Researcher: The target is an octopus lipocalin/cytosolic fatty-acid binding domain-containing protein: MDVFLGKWIEIKEDVESYRQFIDKIGVPKEIAEKILKYTGFFELQEDGDLFKATTGYVEDPSLTRTYRFKMNETFTDTDNFGQKFTLVCKVEGGKCYDKCTNYYNQATIESVREVVGDTLIVTTTCDGQTMVSKFKKQ

The starting binder is a nanobody, numbered sequentially along its chain: EVQLVESGGGLVQPGRSLTLSCAASGFLFNIDYLGWYRQAPGKQRELVAAIVWGFLFYADSVKGRFTISRDNAKNSIYLQMNSLRPEDTALYYCAAFDNELQKTYWGQGTQVTVSS

Where do they meet?

Modeller: The binder's CDR2 covers target strand residues Lys7, Ile9 and Phe41 and reaches loop residues Val58 and Gln138. CDR1 and CDR3 both touch the target's helical Pro61. Every structure and outcome here is computed, with no experimental confirmation.

Researcher: Does p.Phe57Met reduce the binder's affinity for the target?

Modeller: Yes, predicted affinity falls sharply. In CDR2, Phe57 rests against target Ile9 and Val58. The methionine variant has no reliable pose, so I can only infer that a flexible chain replaces the flat ring poorly. The starting design remains the current lead.

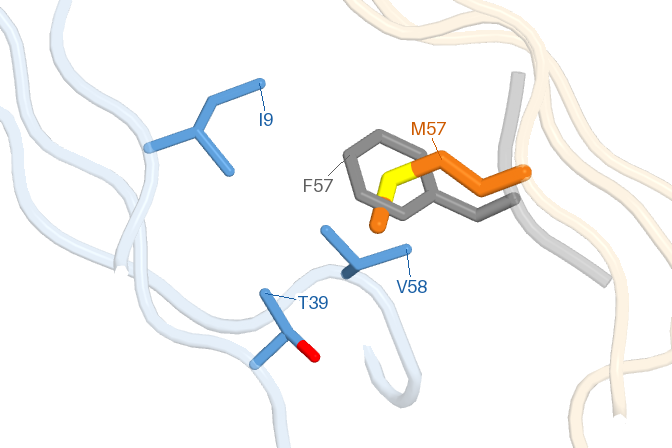
The p.Phe57Met edit beside target Ile9, Thr39 and Val58, with the old side chain gray, the new one orange and target residues blue. These views use one predicted model apiece and draw its polar contacts as dashes; the discussion ignores those that don't recur across predictions.

Researcher: How does p.Asn30Ser stack up against the current lead?

Modeller: Roughly level in predicted binding, and it is not kept. Neither side chain at this CDR1 position makes a lasting target contact, which probably explains the indifference.

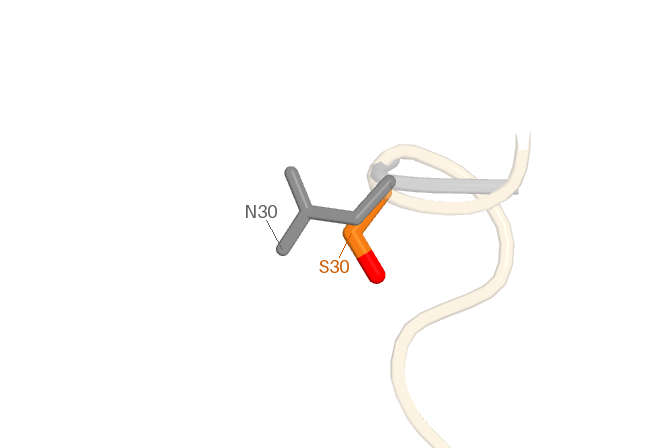
The p.Asn30Ser edit, with no target residue near enough to draw.

Researcher: Can p.Gly54Tyr/p.Phe57Tyr be regarded as beneficial?

Modeller: Yes, modelled binding improves, and this becomes the current lead. In CDR2, Tyr54 reaches target Gln138, where glycine had no stable contact. Tyr57 keeps target Val58 and trades Ile9 for Glu59. Elsewhere, binder Phe55 gains target Thr39 and Val58, while framework Tyr37 loses its contacts. The added surface may help, but neither edit can be credited alone.

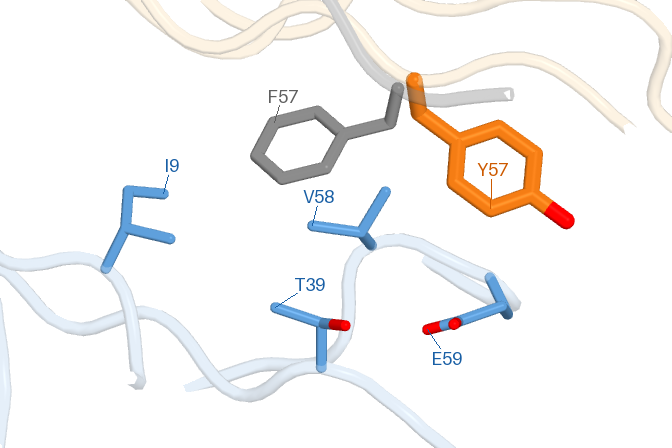
The p.Phe57Tyr edit with target Ile9, Thr39, Val58 and Glu59.

Researcher: Does p.Tyr57Asn/p.Gln102Tyr strengthen binding?

Modeller: No, predicted binding gets weaker, so the pair is dropped. In CDR3, Gln102 only grazes target Thr64, whereas tyrosine lies along Thr64, Arg65 and Thr66 and hydrogen-bonds to Thr66. Binder Asn57, however, keeps target Val58 and loses Glu59. Losing that ring may outweigh the CDR3 gains, though this step cannot separate them.

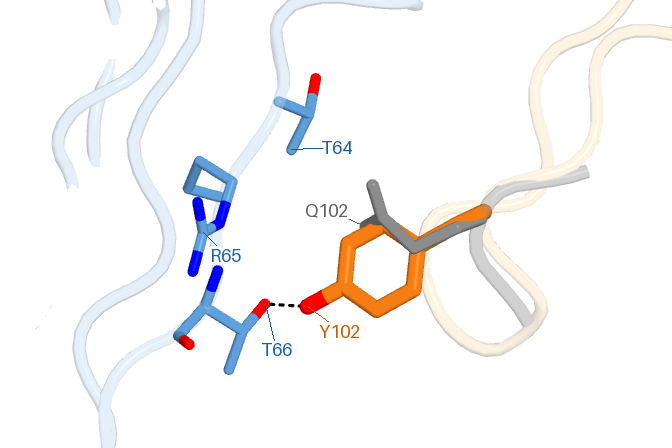
The p.Gln102Tyr edit with target Thr64, Arg65 and Thr66.

Researcher: Tell me what p.Trp53Tyr/p.Phe55Ile does to affinity.

Modeller: It greatly lowers predicted affinity, and the current lead stands. In CDR2, Trp53 spans target Lys7, Ile9, Phe41, Phe42, Glu43 and Gln138. Binder Phe55 covers target Ile9, Thr39 and Val58, and its backbone hydrogen-bonds to Gln138. The variant cannot be placed with confidence; perhaps the smaller side chains cover too little of the strands.

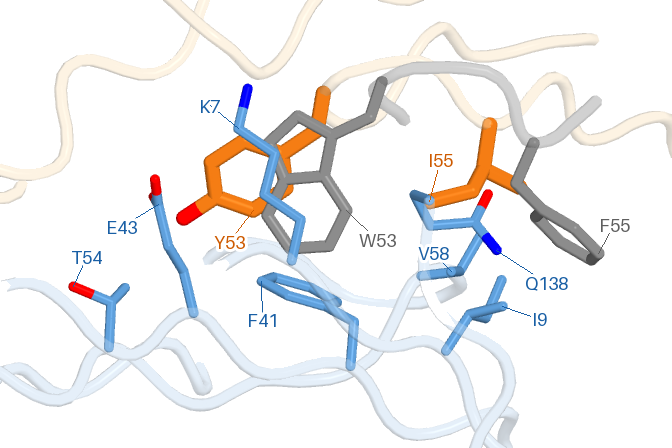
The p.Trp53Tyr/p.Phe55Ile edits with target residues including Lys7, Ile9, Phe41, Val58 and Gln138.

Researcher: Is p.Tyr57Trp neutral as far as binding goes?

Modeller: No, it is predicted to be beneficial, and it joins the current lead. Like tyrosine, tryptophan sits against target Val58 and Glu59, but it adds a hydrogen bond to Glu59. An indole offers a broad nonpolar face and an NH donor, which plausibly suits a valine beside a glutamate.

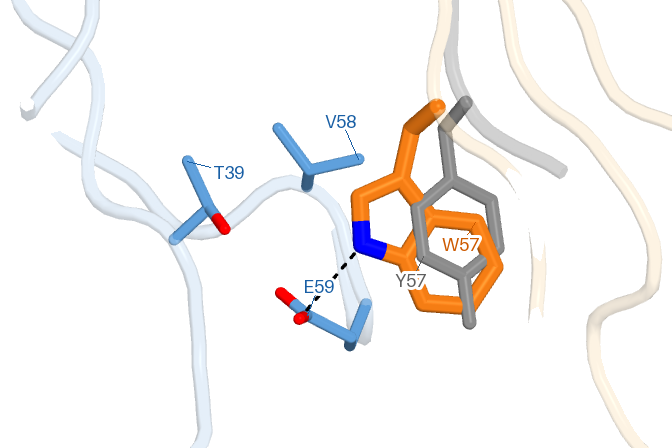
The p.Tyr57Trp edit with target Thr39, Val58 and Glu59.

Researcher: Does p.Tyr33Leu/p.Phe97Leu reduce affinity?

Modeller: Yes, computed affinity decreases, and neither edit is kept. Tyr33 in CDR1 touches target Val58 and Pro61 and hydrogen-bonds to the Val58 backbone. Leucine, shorter and without a hydroxyl, retains only the Val58 packing. In CDR3, Leu97 keeps target Pro61 but gives up Thr64. Either loss could matter, despite a new contact between binder Val52 and target Ile9.

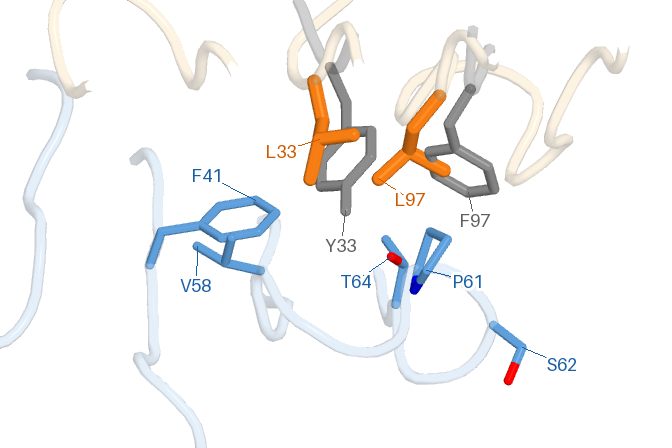
The p.Tyr33Leu/p.Phe97Leu edits with target Phe41, Val58, Pro61, Ser62 and Thr64.

Researcher: How does p.Trp53Arg/p.Phe55Thr compare with the current lead?

Modeller: Far behind it in predicted binding, so it is set aside. The original rings share target Ile9 and between them cover Phe41 and Val58. No dependable pose emerges for the variant, but a charged chain and a small polar one seem poor partners for that nonpolar patch.

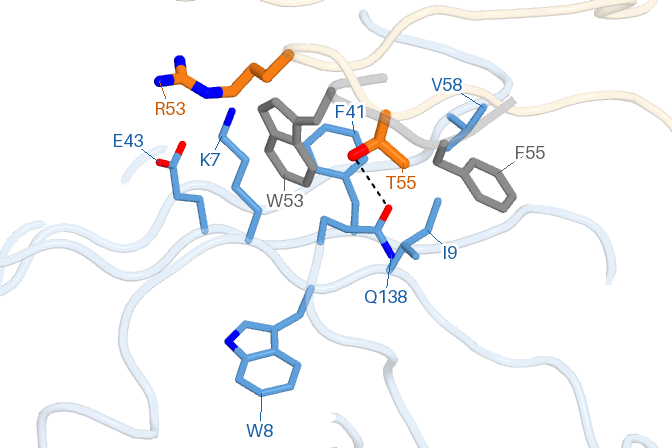
The p.Trp53Arg/p.Phe55Thr edits with target residues including Lys7, Ile9, Phe41, Glu43 and Val58.

Researcher: Can p.Tyr54Phe/p.Phe55Trp be considered beneficial for engaging the target?

Modeller: No, it is predicted to be strongly detrimental and is not carried forward. Binder Phe54 lacks tyrosine's contact with target Gln138. Binder Trp55 still covers target Ile9, Thr39 and Val58 and leans on Gln138, but its backbone hydrogen bond to that residue is gone. The missing hydroxyl, the bulkier ring or both may disturb this corner.

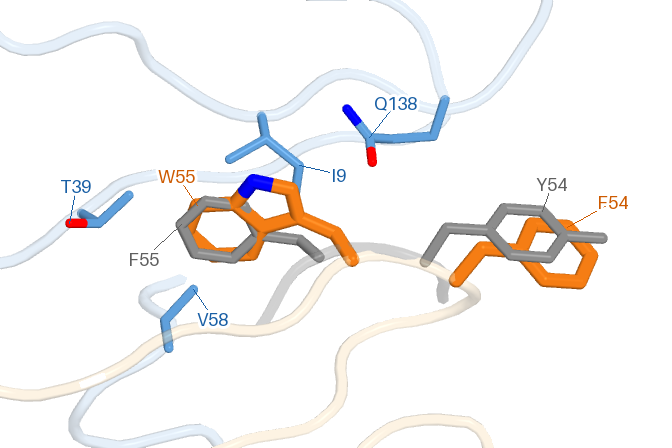
The p.Tyr54Phe/p.Phe55Trp edits with target Ile9, Thr39, Val58 and Gln138.

Researcher: Does p.Val52Leu/p.Asn99Leu strengthen binding?

Modeller: Yes, it strengthens predicted binding and becomes the current lead. CDR2 position 52 moves from target Phe41 and Val58 to Ile9 and Phe41. In CDR3, Asn99 merely brushes target Thr54, Thr64 and Thr66, whereas Leu99 settles against Phe41 and Pro61. Binder Glu100 also gains a salt bridge to target Arg68, while binder Trp53 loses target Phe42. Fuller nonpolar packing around Phe41 is a plausible cause, with credit belonging to the pair.

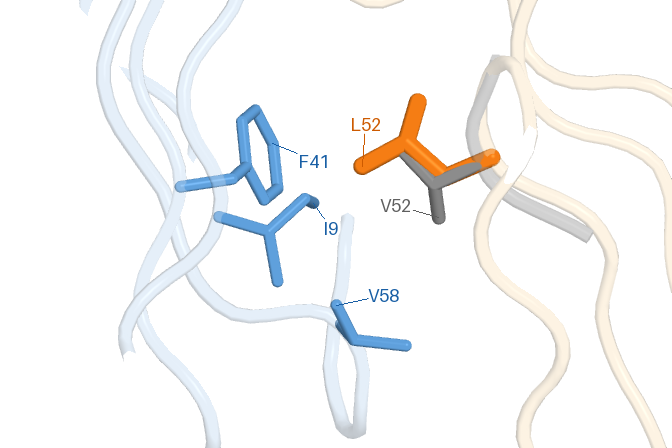
The p.Val52Leu edit with target Ile9, Phe41 and Val58.

Researcher: Tell me what p.Phe97Tyr does to affinity.

Modeller: It leaves predicted affinity about unchanged, so the binder keeps Phe97. Both rings touch target Pro61, and tyrosine adds a hydrogen bond to its backbone and a contact with Ser62. These additions bring no evident gain, perhaps because the bond only repays the cost of taking the hydroxyl out of water.

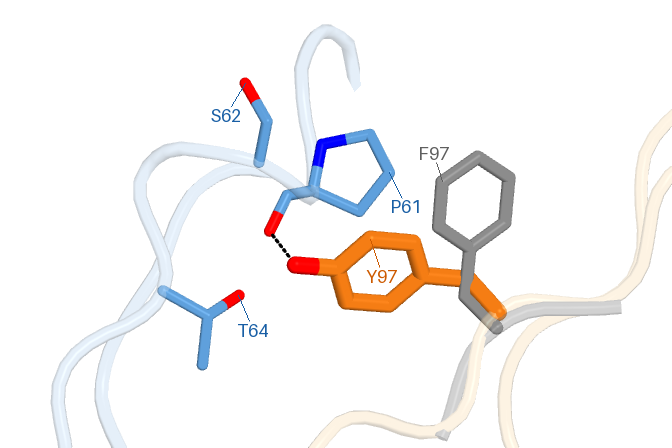
The p.Phe97Tyr edit with target Pro61, Ser62 and Thr64.

Researcher: Is p.Tyr33Asp/p.Phe97Met a neutral change?

Modeller: No, it is highly detrimental to modelled binding, and the current lead stays. The step removes both of these rings from target Pro61, along with the hydroxyl that bonds to the target's Val58 backbone. Without a trustworthy pose the cause is uncertain, though a short, charged aspartate would be expected to suit those nonpolar residues badly.

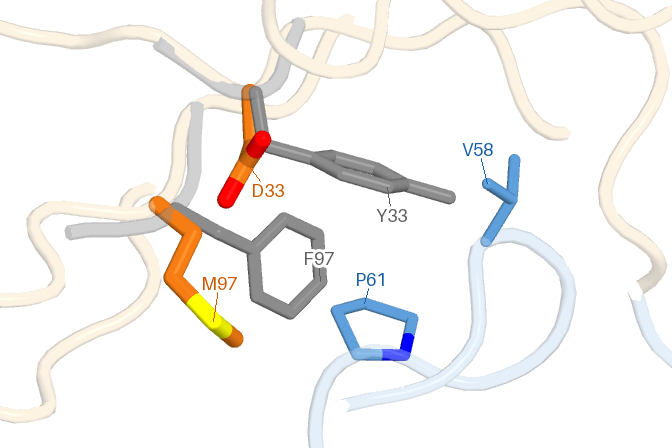
The p.Tyr33Asp/p.Phe97Met variant laid onto the earlier design's pose, with target Val58 and Pro61.

Researcher: Does p.Trp53Lys reduce affinity?

Modeller: Yes, predicted affinity drops steeply, and the edit is discarded. Binder Trp53 lies across target Lys7, Ile9, Phe41, Glu43 and Gln138, while the lysine variant finds no convincing placement. Here position 53 changes alone, which supports the inference that its broad ring matters. A positive charge evidently does not compensate, even with target Glu43 nearby.

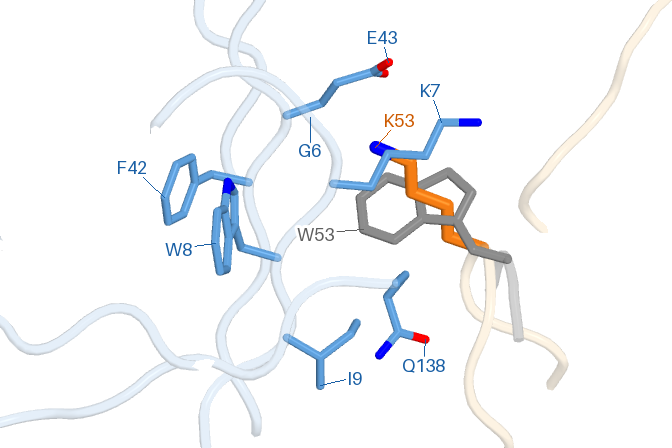
The p.Trp53Lys variant laid onto the earlier design's pose, with target residues including Lys7, Ile9, Glu43 and Gln138.

Researcher: How does p.Leu52Ser/p.Glu100Tyr stack up against the current lead?

Modeller: Far behind in computed binding, so neither edit stays. Binder Leu52 touches target Ile9 and Phe41, and Glu100 in CDR3 forms salt bridges with target Lys52 and Arg68. Neither replacement holds a steady contact, and the binder shifts its pose. Lost nonpolar packing and lost charge pairing could each contribute.

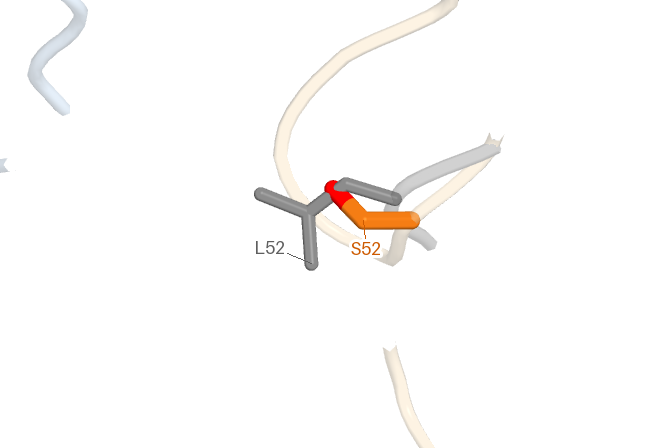
The p.Leu52Ser edit, with the old binder laid onto the new pose and no target residue near enough to draw.

Researcher: Can p.Leu52Tyr be regarded as beneficial?

Modeller: No, predicted binding is much weaker, and leucine stays. Both side chains touch target Ile9 and Phe41, so the contacts do not explain the drop. Tyrosine may be too bulky or too polar for that space.

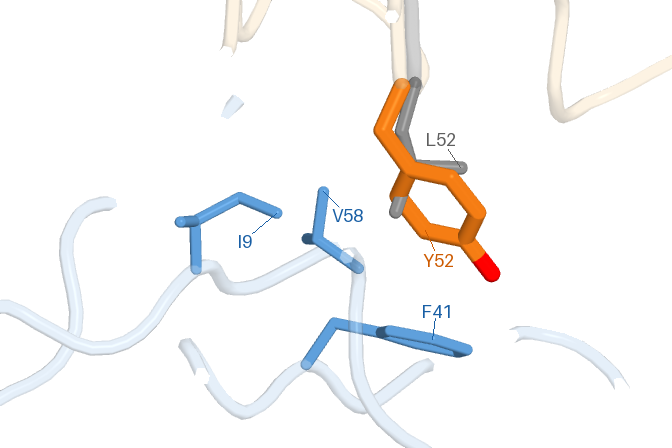
The p.Leu52Tyr edit with target Ile9, Phe41 and Val58.

Researcher: Which design comes out best overall?

Modeller: The one carrying p.Val52Leu/p.Gly54Tyr/p.Phe57Trp/p.Asn99Leu, which has a confidently modelled interface and is predicted to bind far better than the start: EVQLVESGGGLVQPGRSLTLSCAASGFLFNIDYLGWYRQAPGKQRELVAAILWYFLWYADSVKGRFTISRDNAKNSIYLQMNSLRPEDTALYYCAAFDLELQKTYWGQGTQVTVSS

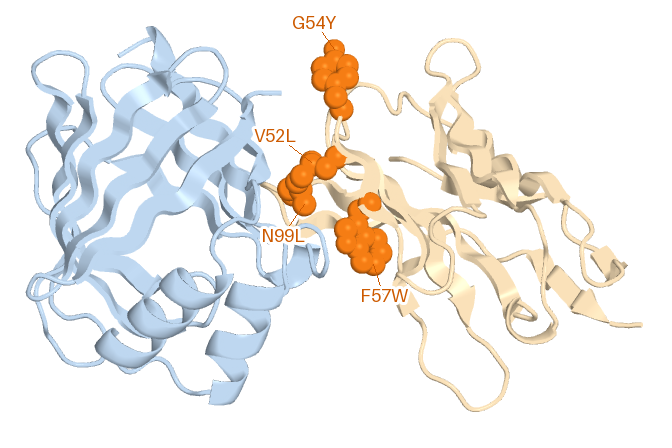
The whole final complex, with the target pale blue, the binder pale orange and side chains that differ from the start as orange spheres.

Researcher: What does this target want from a binder?

Modeller: The predictions favor an aromatic CDR2 spread over target Ile9, Phe41, Val58 and Gln138. Single edits give the clearest support to three binder residues: Trp53 across the strands, a medium-sized aliphatic Leu52 beside it, and Trp57, whose ring also hydrogen-bonds to target Glu59.

Paired edits suggest, less directly, keeping binder Tyr54 and Phe55 near target Gln138, binder Tyr33 bonded to the target's Val58 backbone, a nonpolar binder Leu99 against target Phe41 and Pro61, and an acidic binder Glu100 facing target Lys52 and Arg68. Binder position 97 accepts phenylalanine or tyrosine.

The predictions disfavor replacing the interface rings with smaller, flexible or charged side chains, and equally warn against assuming that bigger is better, as tyrosine at binder position 52 shows. Extra contacts or hydrogen bonds alone do not guarantee better predicted binding.